Biochemist: The target is a hemerythrin-like domain-containing protein from Ignavibacteriota, and the binder is a nanobody.

Target sequence: MQFLEWNDTYNIGVKEIDNQHRGLFDIISKLFTSRMVEPDGKYFFLTLNKFAEYAQVHFSTEERYMQEAQYPKFEEHQREHNLFIAQVLQYVREVQNKKPDIENKTLVFLKEWYLAHILGTDRDLEIFFKTKGFK

Starting design: EVQLVESGGGTVQPGGSLRLSCEVSGTSVGNARSGWDRQAPGKQRELVATIYIAGVILYADSVKGRFAISRDKDKNTVYLEMNNLKPEDTAVYYCDVMIINPRRRYARRSWGQGTQVTVSS

This is the structural model for those sequences.
Amino acid sequence: MQFLEWNDTYNIGVKEIDNQHRGLFDIISKLFTSRMVEPDGKYFFLTLNKFAEYAQVHFSTEERYMQEAQYPKFEEHQREHNLFIAQVLQYVREVQNKKPDIENKTLVFLKEWYLAHILGTDRDLEIFFKTKGFK
Amino acid sequence: EVQLVESGGGTVQPGGSLRLSCEVSGTSVGNARSGWDRQAPGKQRELVATIYIAGVILYADSVKGRFAISRDKDKNTVYLEMNNLKPEDTAVYYCDVMIINPRRRYARRSWGQGTQVTVSS
């Protein structure tokens, strides 16, 4: 099972954010192959925790840029980040508790969310940053 | 062309219930992320509930346990069941769908016109 192929059109034009989007992409890709590496679930659990930590750092970075630029949709965007983190932390607990089929459910959600966020919510951010001259 | 028509709004007393409907045309609700947002007078639009294509549901903390989002693929309709309504739930409620096309590398969000919910004592 493969996550996605990277595409440079996923970049929004702010270097720090784009680097972190690639970092998130790479960690999710490792989650998708994790059961082939160590099928007992320990690698998946550790990698999911690493993903959750990196996502929080990345969201803080995005939110800092949004606040500095006075992004009008900041609160909507931040709420999407907060809901996502809450759901990922719930999945971490369910993986730790070995809930049935939880690894597949996690992967399906992460893929759908990543695409919706990058191609949808962050596209609005890209358009706004271009009007402000951010690079 | 995606079109969304909300209905089911109205005025209720605190503690009351309402069911909002969003009839969708131009796409299948089974192939789109669907959701409800709301906007109270003088406030920013806020997310209320989202149902992902895969069936994962997320709620804003302010409505969790009181509201339920669902969809009916046969009627191509998204629902929001609202229970134990409070005055702070007074807002215009908008439904949306987002179509994600990974091969074309785009996502497109469409909104309805909104339906008014008023909770008055």
């Amino acid at each position: 099972m493969q996550f996605l192929e990277w595409n440079d059109t996923y970049n929004i034009g702010v270097k720090e954010i784009d680097n972190q989007h690639r970092g998130l992409f790479d960690i999710i890709s490792k989650l998708f192959t994790s059961r082939m590496v160590e099928p007992d679930g320990k690698y998946f659990f550790l990698t999911l925790n690493k993903f959750a930590e990196y996502a929080q750092v990345h969201f803080s970075t995005e939110e800092r840029y949004m606040q500095e630029a006075q992004y009008p949709k900041f609160e909507e965007h931040q709420r999407e980040h907060n809901l996502f983190i809450a759901q990922v932390l719930q999945y971490v607990r369910e993986v730790q508790n070995k809930k049935p089929d939880i690894e597949n459910k996690t992967l399906v959600f992460l893929k759908e969310w990543y695409l919706a966020h990058i191609l949808g919510t962050d596209r609005d951010l890209e358009i706004f940053f271009k009007t402000k001259g951010f690079k | 062309e995606v079109q969304l028509v909300e209905s089911g709004g109205g005025t209720v007393q605190p503690g009351g219930s309402l069911r909002l409907s969003c009839e969708v045309s131009g796409t299948s609700v089974g192939n789109a992320r669907s959701g409800w947002d709301r906007q109270a007078p003088g406030k920013q639009r806020e997310l209320v509930a989202t149902i992902y294509i895969a069936g994962v549901i997320l709620y804003a903390d302010s409505v969790k346990g009181r509201f339920a989002i669902s969809r009916d693929k046969d009627k191509n309709t998204v629902y929001l069941e609202m229970n134990n309504l409070k005055p702070e739930d007074t807002a215009v409620y908008y439904c949306d769908v987002m179509i994600i096309n990974p091969r074309r590398r785009y996502a497109r969000r469409s909104w309805g016109q909104g339906t008014q919910v008023t909770v008055s004592s």

How does the nanobody sit on the target?

Structural biologist: All the structures and binding effects here are computed, and none is measured. Numbering runs sequentially along each chain, without an antibody scheme.

The site is mostly helical. The binder's CDR2 lies against target L83, Q87, V108, F109, E112 and W113, while CDR3 covers target L115, A116 and L119 and reaches N7 and Y10. In the binder's framework, Q44 hydrogen-bonds to the backbone of target P72, E46 forms a salt bridge with target R79, and D37 sits near the like-charged target E76.

Biochemist: The starting design is our incumbent until a variant beats it. In CDR2, A54 rests against target V108 and makes a backbone hydrogen bond with target E112. Does A54T improve or worsen predicted binding?

Structural biologist: It worsens it, so alanine stays. The variant cannot be placed reliably on the target, leaving no new contacts to examine. Threonine branches close to the backbone and may be too bulky here.

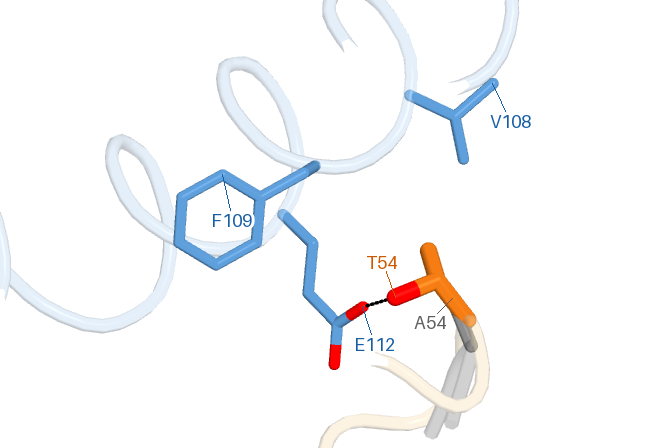
A54T beside target V108, F109 and E112, with the old side chain gray, the new one orange and target residues blue. Here and below, any dashes link polar atoms that lie close in one sampled model; the discussion ignores those that don't recur across predictions.

Biochemist: R33, in CDR1, only grazes target E80, E112 and A116. Is the R33Y variant predicted to be a stronger binder?

Structural biologist: Yes, stronger, and it becomes the incumbent. The tyrosine lies against target E112 and A116 and hydrogen-bonds to the E112 backbone. Elsewhere, binder R45 gains a backbone hydrogen bond with target R79, and binder L58 leaves target L83. A rigid ring probably fits this helix face better than a flexible, charged chain.

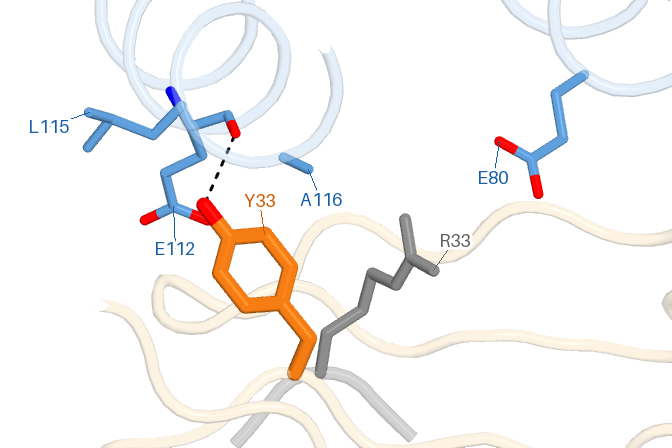
R33Y with target E80, E112, L115 and A116.

Biochemist: Binder A54 still has its backbone hydrogen bond with target E112. Does A54G leave predicted affinity intact?

Structural biologist: No, it drops sharply. Glycine keeps that bond, although binder Q44 loses its bond to target P72. Removing the methyl group may loosen CDR2, but the local contacts don't explain so large a fall.

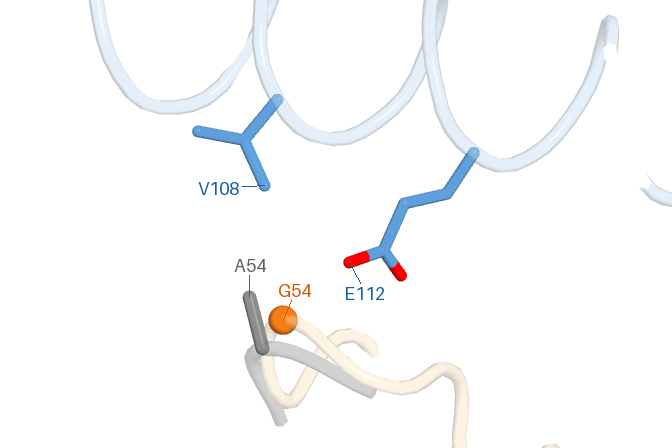
A54G with target V108 and E112.

Biochemist: In CDR3, P102 leans on target L115, and R103 just brushes target N7. Would P102I with R103L be a gain or a loss for binding?

Structural biologist: A large predicted loss, with no dependable bound arrangement. The proline may hold the loop in shape, or the arginine may suit an exposed spot better than leucine. Because they change together, neither mutation can be singled out.

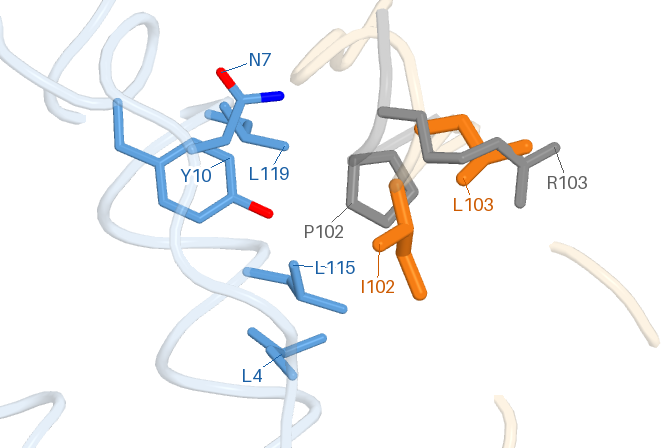
P102I and R103L laid onto the incumbent's pose, with target L4, N7, Y10, L115 and L119.

Biochemist: I99, also in CDR3, has no lasting contact with the target. Does the I99V variant lose affinity?

Structural biologist: No, predicted affinity is about the same, so the incumbent stays. Valine makes no consistent contact either, and the bond between binder R45 and target R79 disappears at little apparent cost. Trimming one carbon outside the contact surface probably changes little.

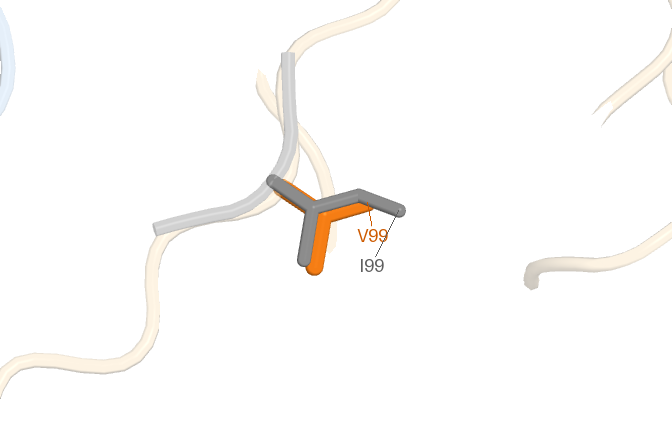
I99V, with no target residue near enough to be drawn.

Biochemist: L58, in CDR2, sits against target Q87 and F109. Tell me what L58A does to affinity.

Structural biologist: It lowers predicted affinity greatly, and the binder's placement becomes uncertain. Alanine is probably too short to cover the target's phenylalanine ring as leucine does.

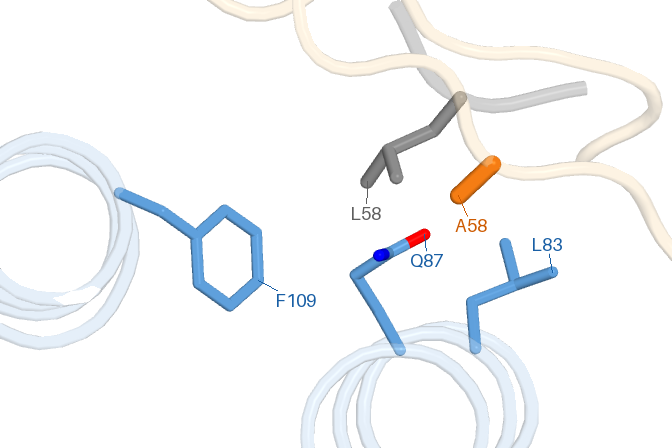
L58A with target L83, Q87 and F109.

Biochemist: L58E puts a carboxylate where that leucine meets target Q87 and F109. Does it improve or worsen binding?

Structural biologist: It makes predicted binding far worse, and no convincing complex emerges. Glutamate has the reach that alanine lacks, so length alone seems insufficient. Burying a charge beside an aromatic ring would strip away its water with little compensation.

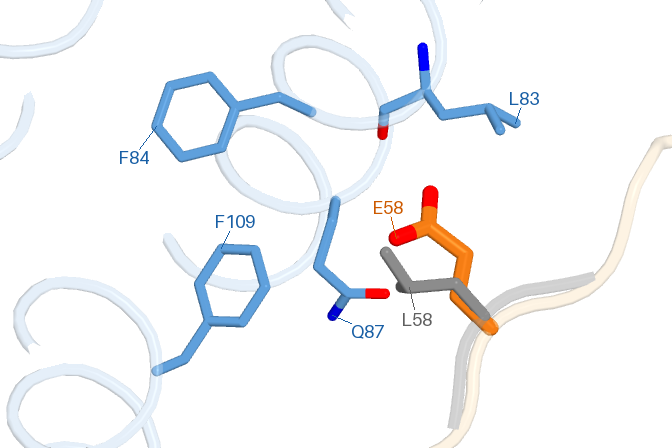
L58E laid onto the incumbent's pose, with target L83, F84, Q87 and F109.

Biochemist: Y52, in CDR2, nestles against target F109, E112 and W113. Is the Y52L variant a stronger binder?

Structural biologist: No, it is predicted to be much weaker, with no trustworthy position on the target. Leucine is hydrophobic, but it lacks the broad, flat ring that probably suits those two aromatic neighbours.

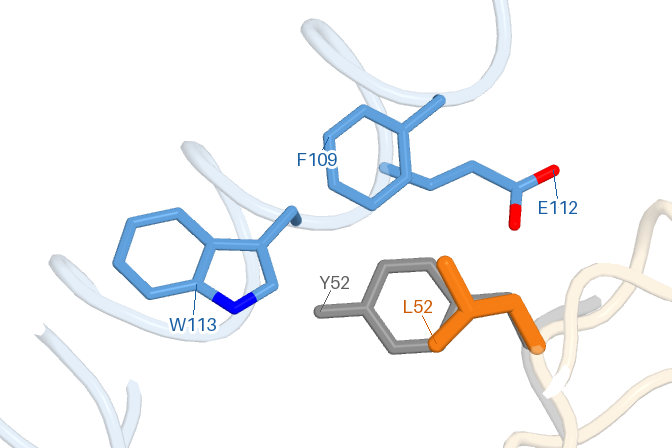
Y52L with target F109, E112 and W113.

Biochemist: Y52R replaces that same tyrosine with a positive charge, near target E112 and the two rings. Does it leave affinity intact?

Structural biologist: No, computed affinity falls steeply, and again the binding geometry is unresolved. Arginine can in principle pair with glutamate or lie over tryptophan, but here that apparently cannot replace the tyrosine's fit.

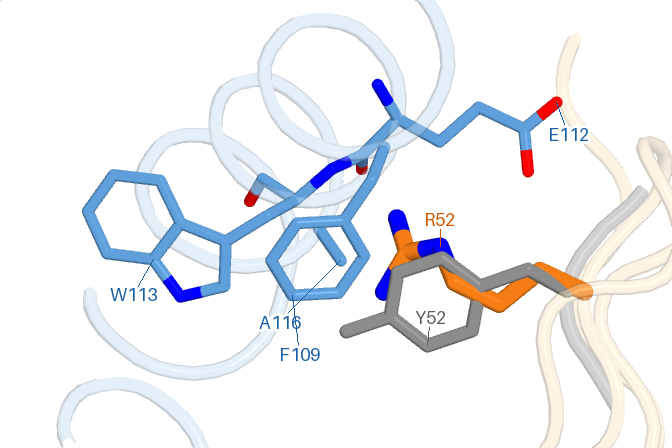
Y52R laid onto the incumbent's pose, with target F109, E112, W113 and A116.

Biochemist: Binder I53 and A54 each make a backbone hydrogen bond with target E112. Would I53P together with A54S be a gain or a loss?

Structural biologist: A predicted gain, and both join R33Y in the incumbent. Binder P53 trades its hydrogen bond for packing against target E112, while S54 keeps the backbone bond and adds a second hydrogen bond to that glutamate. Binder L47 also picks up target L83, and binder Q44 lets go of target P72. Proline may stiffen the loop while serine supplies a small hydrogen-bond donor, but their contributions cannot be separated.

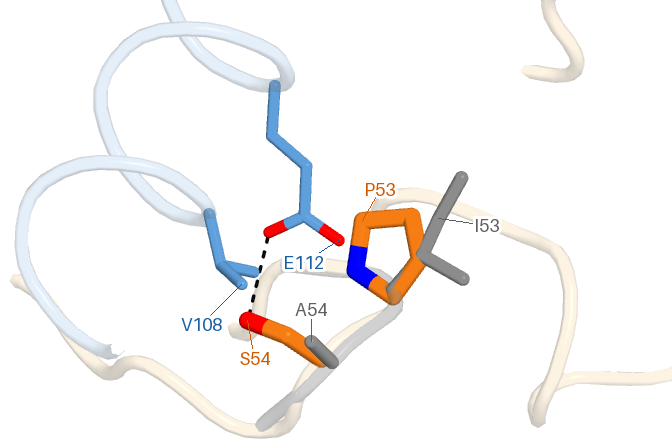
I53P and A54S with target V108 and E112.

Biochemist: I100, in CDR3, touches target L115, A116 and L119. Does the I100N variant lose affinity?

Structural biologist: Yes, a great deal of predicted affinity is lost. Of those three contacts, asparagine keeps only L119. New contacts elsewhere, including binder L58 with target L83 and binder P102 with target L119, do not compensate. A polar amide is probably a poor cover for this hydrophobic patch.

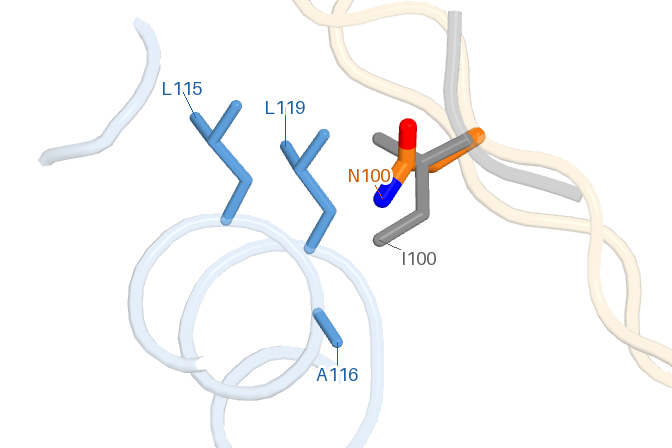
I100N with target L115, A116 and L119.

Biochemist: Binder Y33 lies on target E112 and A116 and bonds to the E112 backbone. Tell me what Y33F does to affinity.

Structural biologist: It lowers it in the predictions, so tyrosine stays. Phenylalanine preserves both packing contacts but loses the hydrogen bond, and binder L47 slips off target L83. The side chains differ only by a hydroxyl, which suggests that its bond is part of the tyrosine's value.

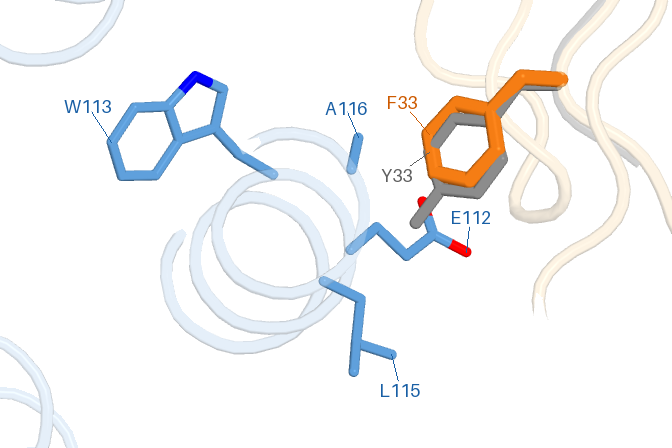
Y33F with target E112, W113, L115 and A116.

Biochemist: Binder S54 holds target E112 through two hydrogen bonds. Does S54H improve or worsen binding?

Structural biologist: It worsens modelled binding greatly. Yet histidine keeps both bonds and adds packing against target V108 and E112, so the contacts don't account for the result. Taken with threonine and glycine, it suggests that this position prefers a small side chain to either a bulky one or none.

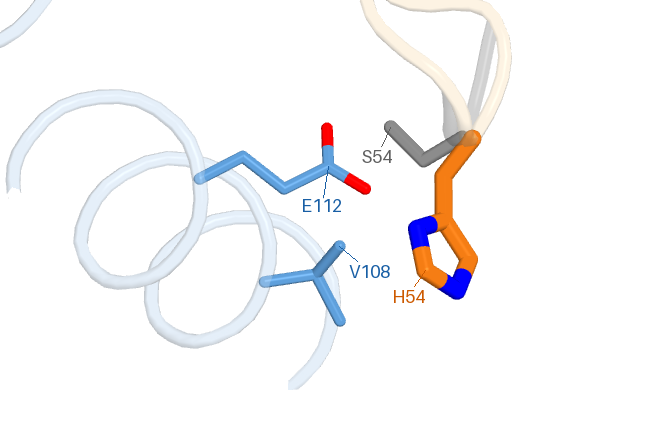
S54H with target V108 and E112.

Biochemist: In this incumbent, binder L58 rests on target Q87. Is the L58P variant a stronger binder?

Structural biologist: No, it is expected to be far weaker. Proline makes no sustained contact with the target and may also distort the binder's backbone. As with alanine and glutamate, the likely problem is the loss of a nonpolar side chain long enough to reach.

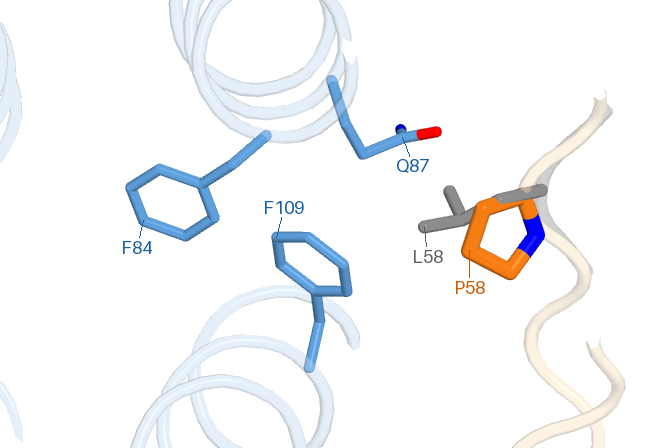
L58P with target F84, Q87 and F109.

Biochemist: Binder Y52 still meets target F109, E112 and W113. Does Y52V leave affinity intact?

Structural biologist: No, predicted affinity drops heavily, and the variant has no well-defined docking position. Leucine, arginine and valine differ widely, yet all fare badly, which points to a need for the aromatic ring or its hydroxyl.

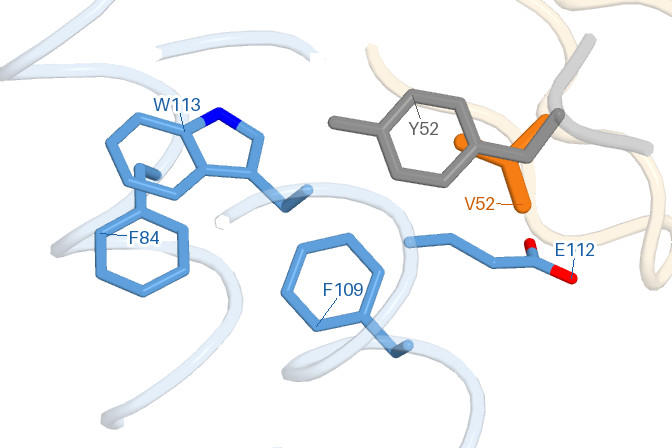
Y52V with target F84, F109, E112 and W113.

Biochemist: R105, in CDR3, now lies against target T9. Would R105G be a gain or a loss for binding?

Structural biologist: A computed gain, and this variant becomes the incumbent. Three backbone hydrogen bonds appear around the loop: binder G105 with target R123, binder P102 with target Y10, and binder R103 with target N7. Binder Q44 also regains target P72, though some packing is lost, including binder I100 on target L119. Shedding the long arginine may let the loop settle closer, and it removes a positive charge near target R123.

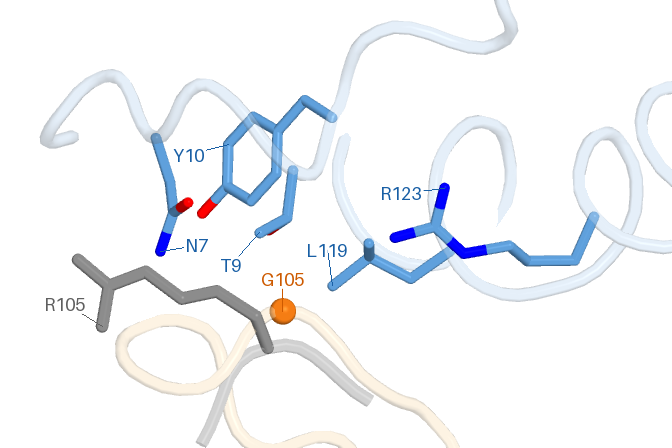
R105G with target N7, T9, Y10, L119 and R123.

Biochemist: In the same loop, M98 contacts target A116, and Y106 skims target L119. Does the variant with M98L and Y106R lose affinity?

Structural biologist: No, predicted affinity is roughly preserved, and the pair is not carried forward. Leucine still contacts target A116 and arginine hardly reaches target L119, while binder L58 loses target F109. Position 98 seems to accept another hydrophobic residue and 106 looks peripheral, although opposing effects could cancel.

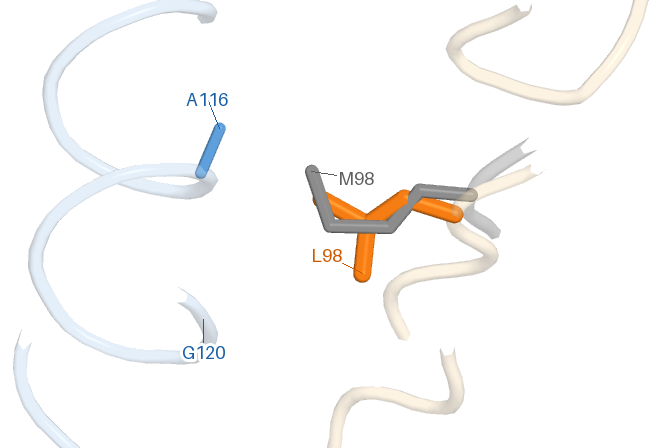
M98L with target A116 and G120.

Biochemist: Binder G105 has its backbone hydrogen bond with target R123. Tell me what G105P does to affinity.

Structural biologist: It leaves predicted affinity about unchanged, so glycine stays. Proline gives up that bond, and binder R103 loses its bond with target N7, but the ring fits against target N7, T9, Y10 and L119. Packing may offset the lost bonds. Since rigid proline does about as well, glycine's advantage over arginine probably reflects size or charge more than flexibility.

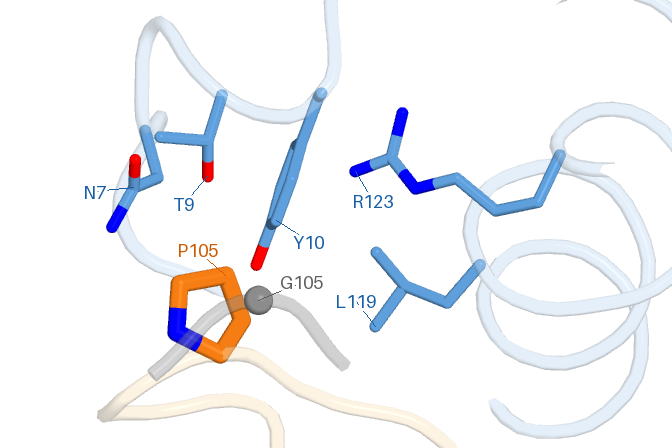
G105P with target N7, T9, Y10, L119 and R123.

Biochemist: Which design comes out best overall?

Structural biologist: The one carrying R33Y, I53P, A54S and R105G. It is predicted to bind far better than the starting design, and its interface is modelled with confidence.

Final design: EVQLVESGGGTVQPGGSLRLSCEVSGTSVGNAYSGWDRQAPGKQRELVATIYPSGVILYADSVKGRFAISRDKDKNTVYLEMNNLKPEDTAVYYCDVMIINPRRGYARRSWGQGTQVTVSS

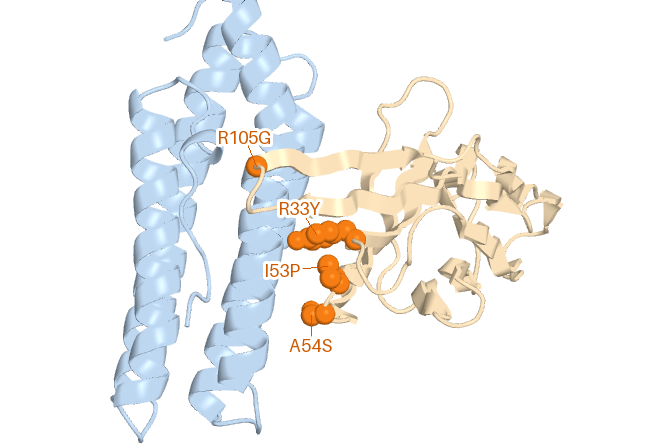
The whole final complex, with the target pale blue, the binder pale orange and the side chains that differ from the start as orange spheres.

Biochemist: What does this target want from a binder?

Structural biologist: The predictions favor aromatic and nonpolar cover for its helices. That means tyrosine at binder position 52 against target F109 and W113, leucine at 58 against target L83, Q87 and F109, and a hydrophobic residue such as isoleucine at 100 over target L115 and A116. Methionine or leucine appears acceptable at binder position 98.

They also favor hydrogen bonds around target E112, from tyrosine at binder position 33 and serine at 54, the latter paired with proline at 53. At binder position 105, they prefer something compact and uncharged, either glycine or proline.

They weigh against losing the binder's ring at 52 or its hydroxyl at 33, a short or acidic residue at 58, a polar one at 100, and glycine or bulk at 54. Replacing binder P102 and R103 together with isoleucine and leucine is also disfavored.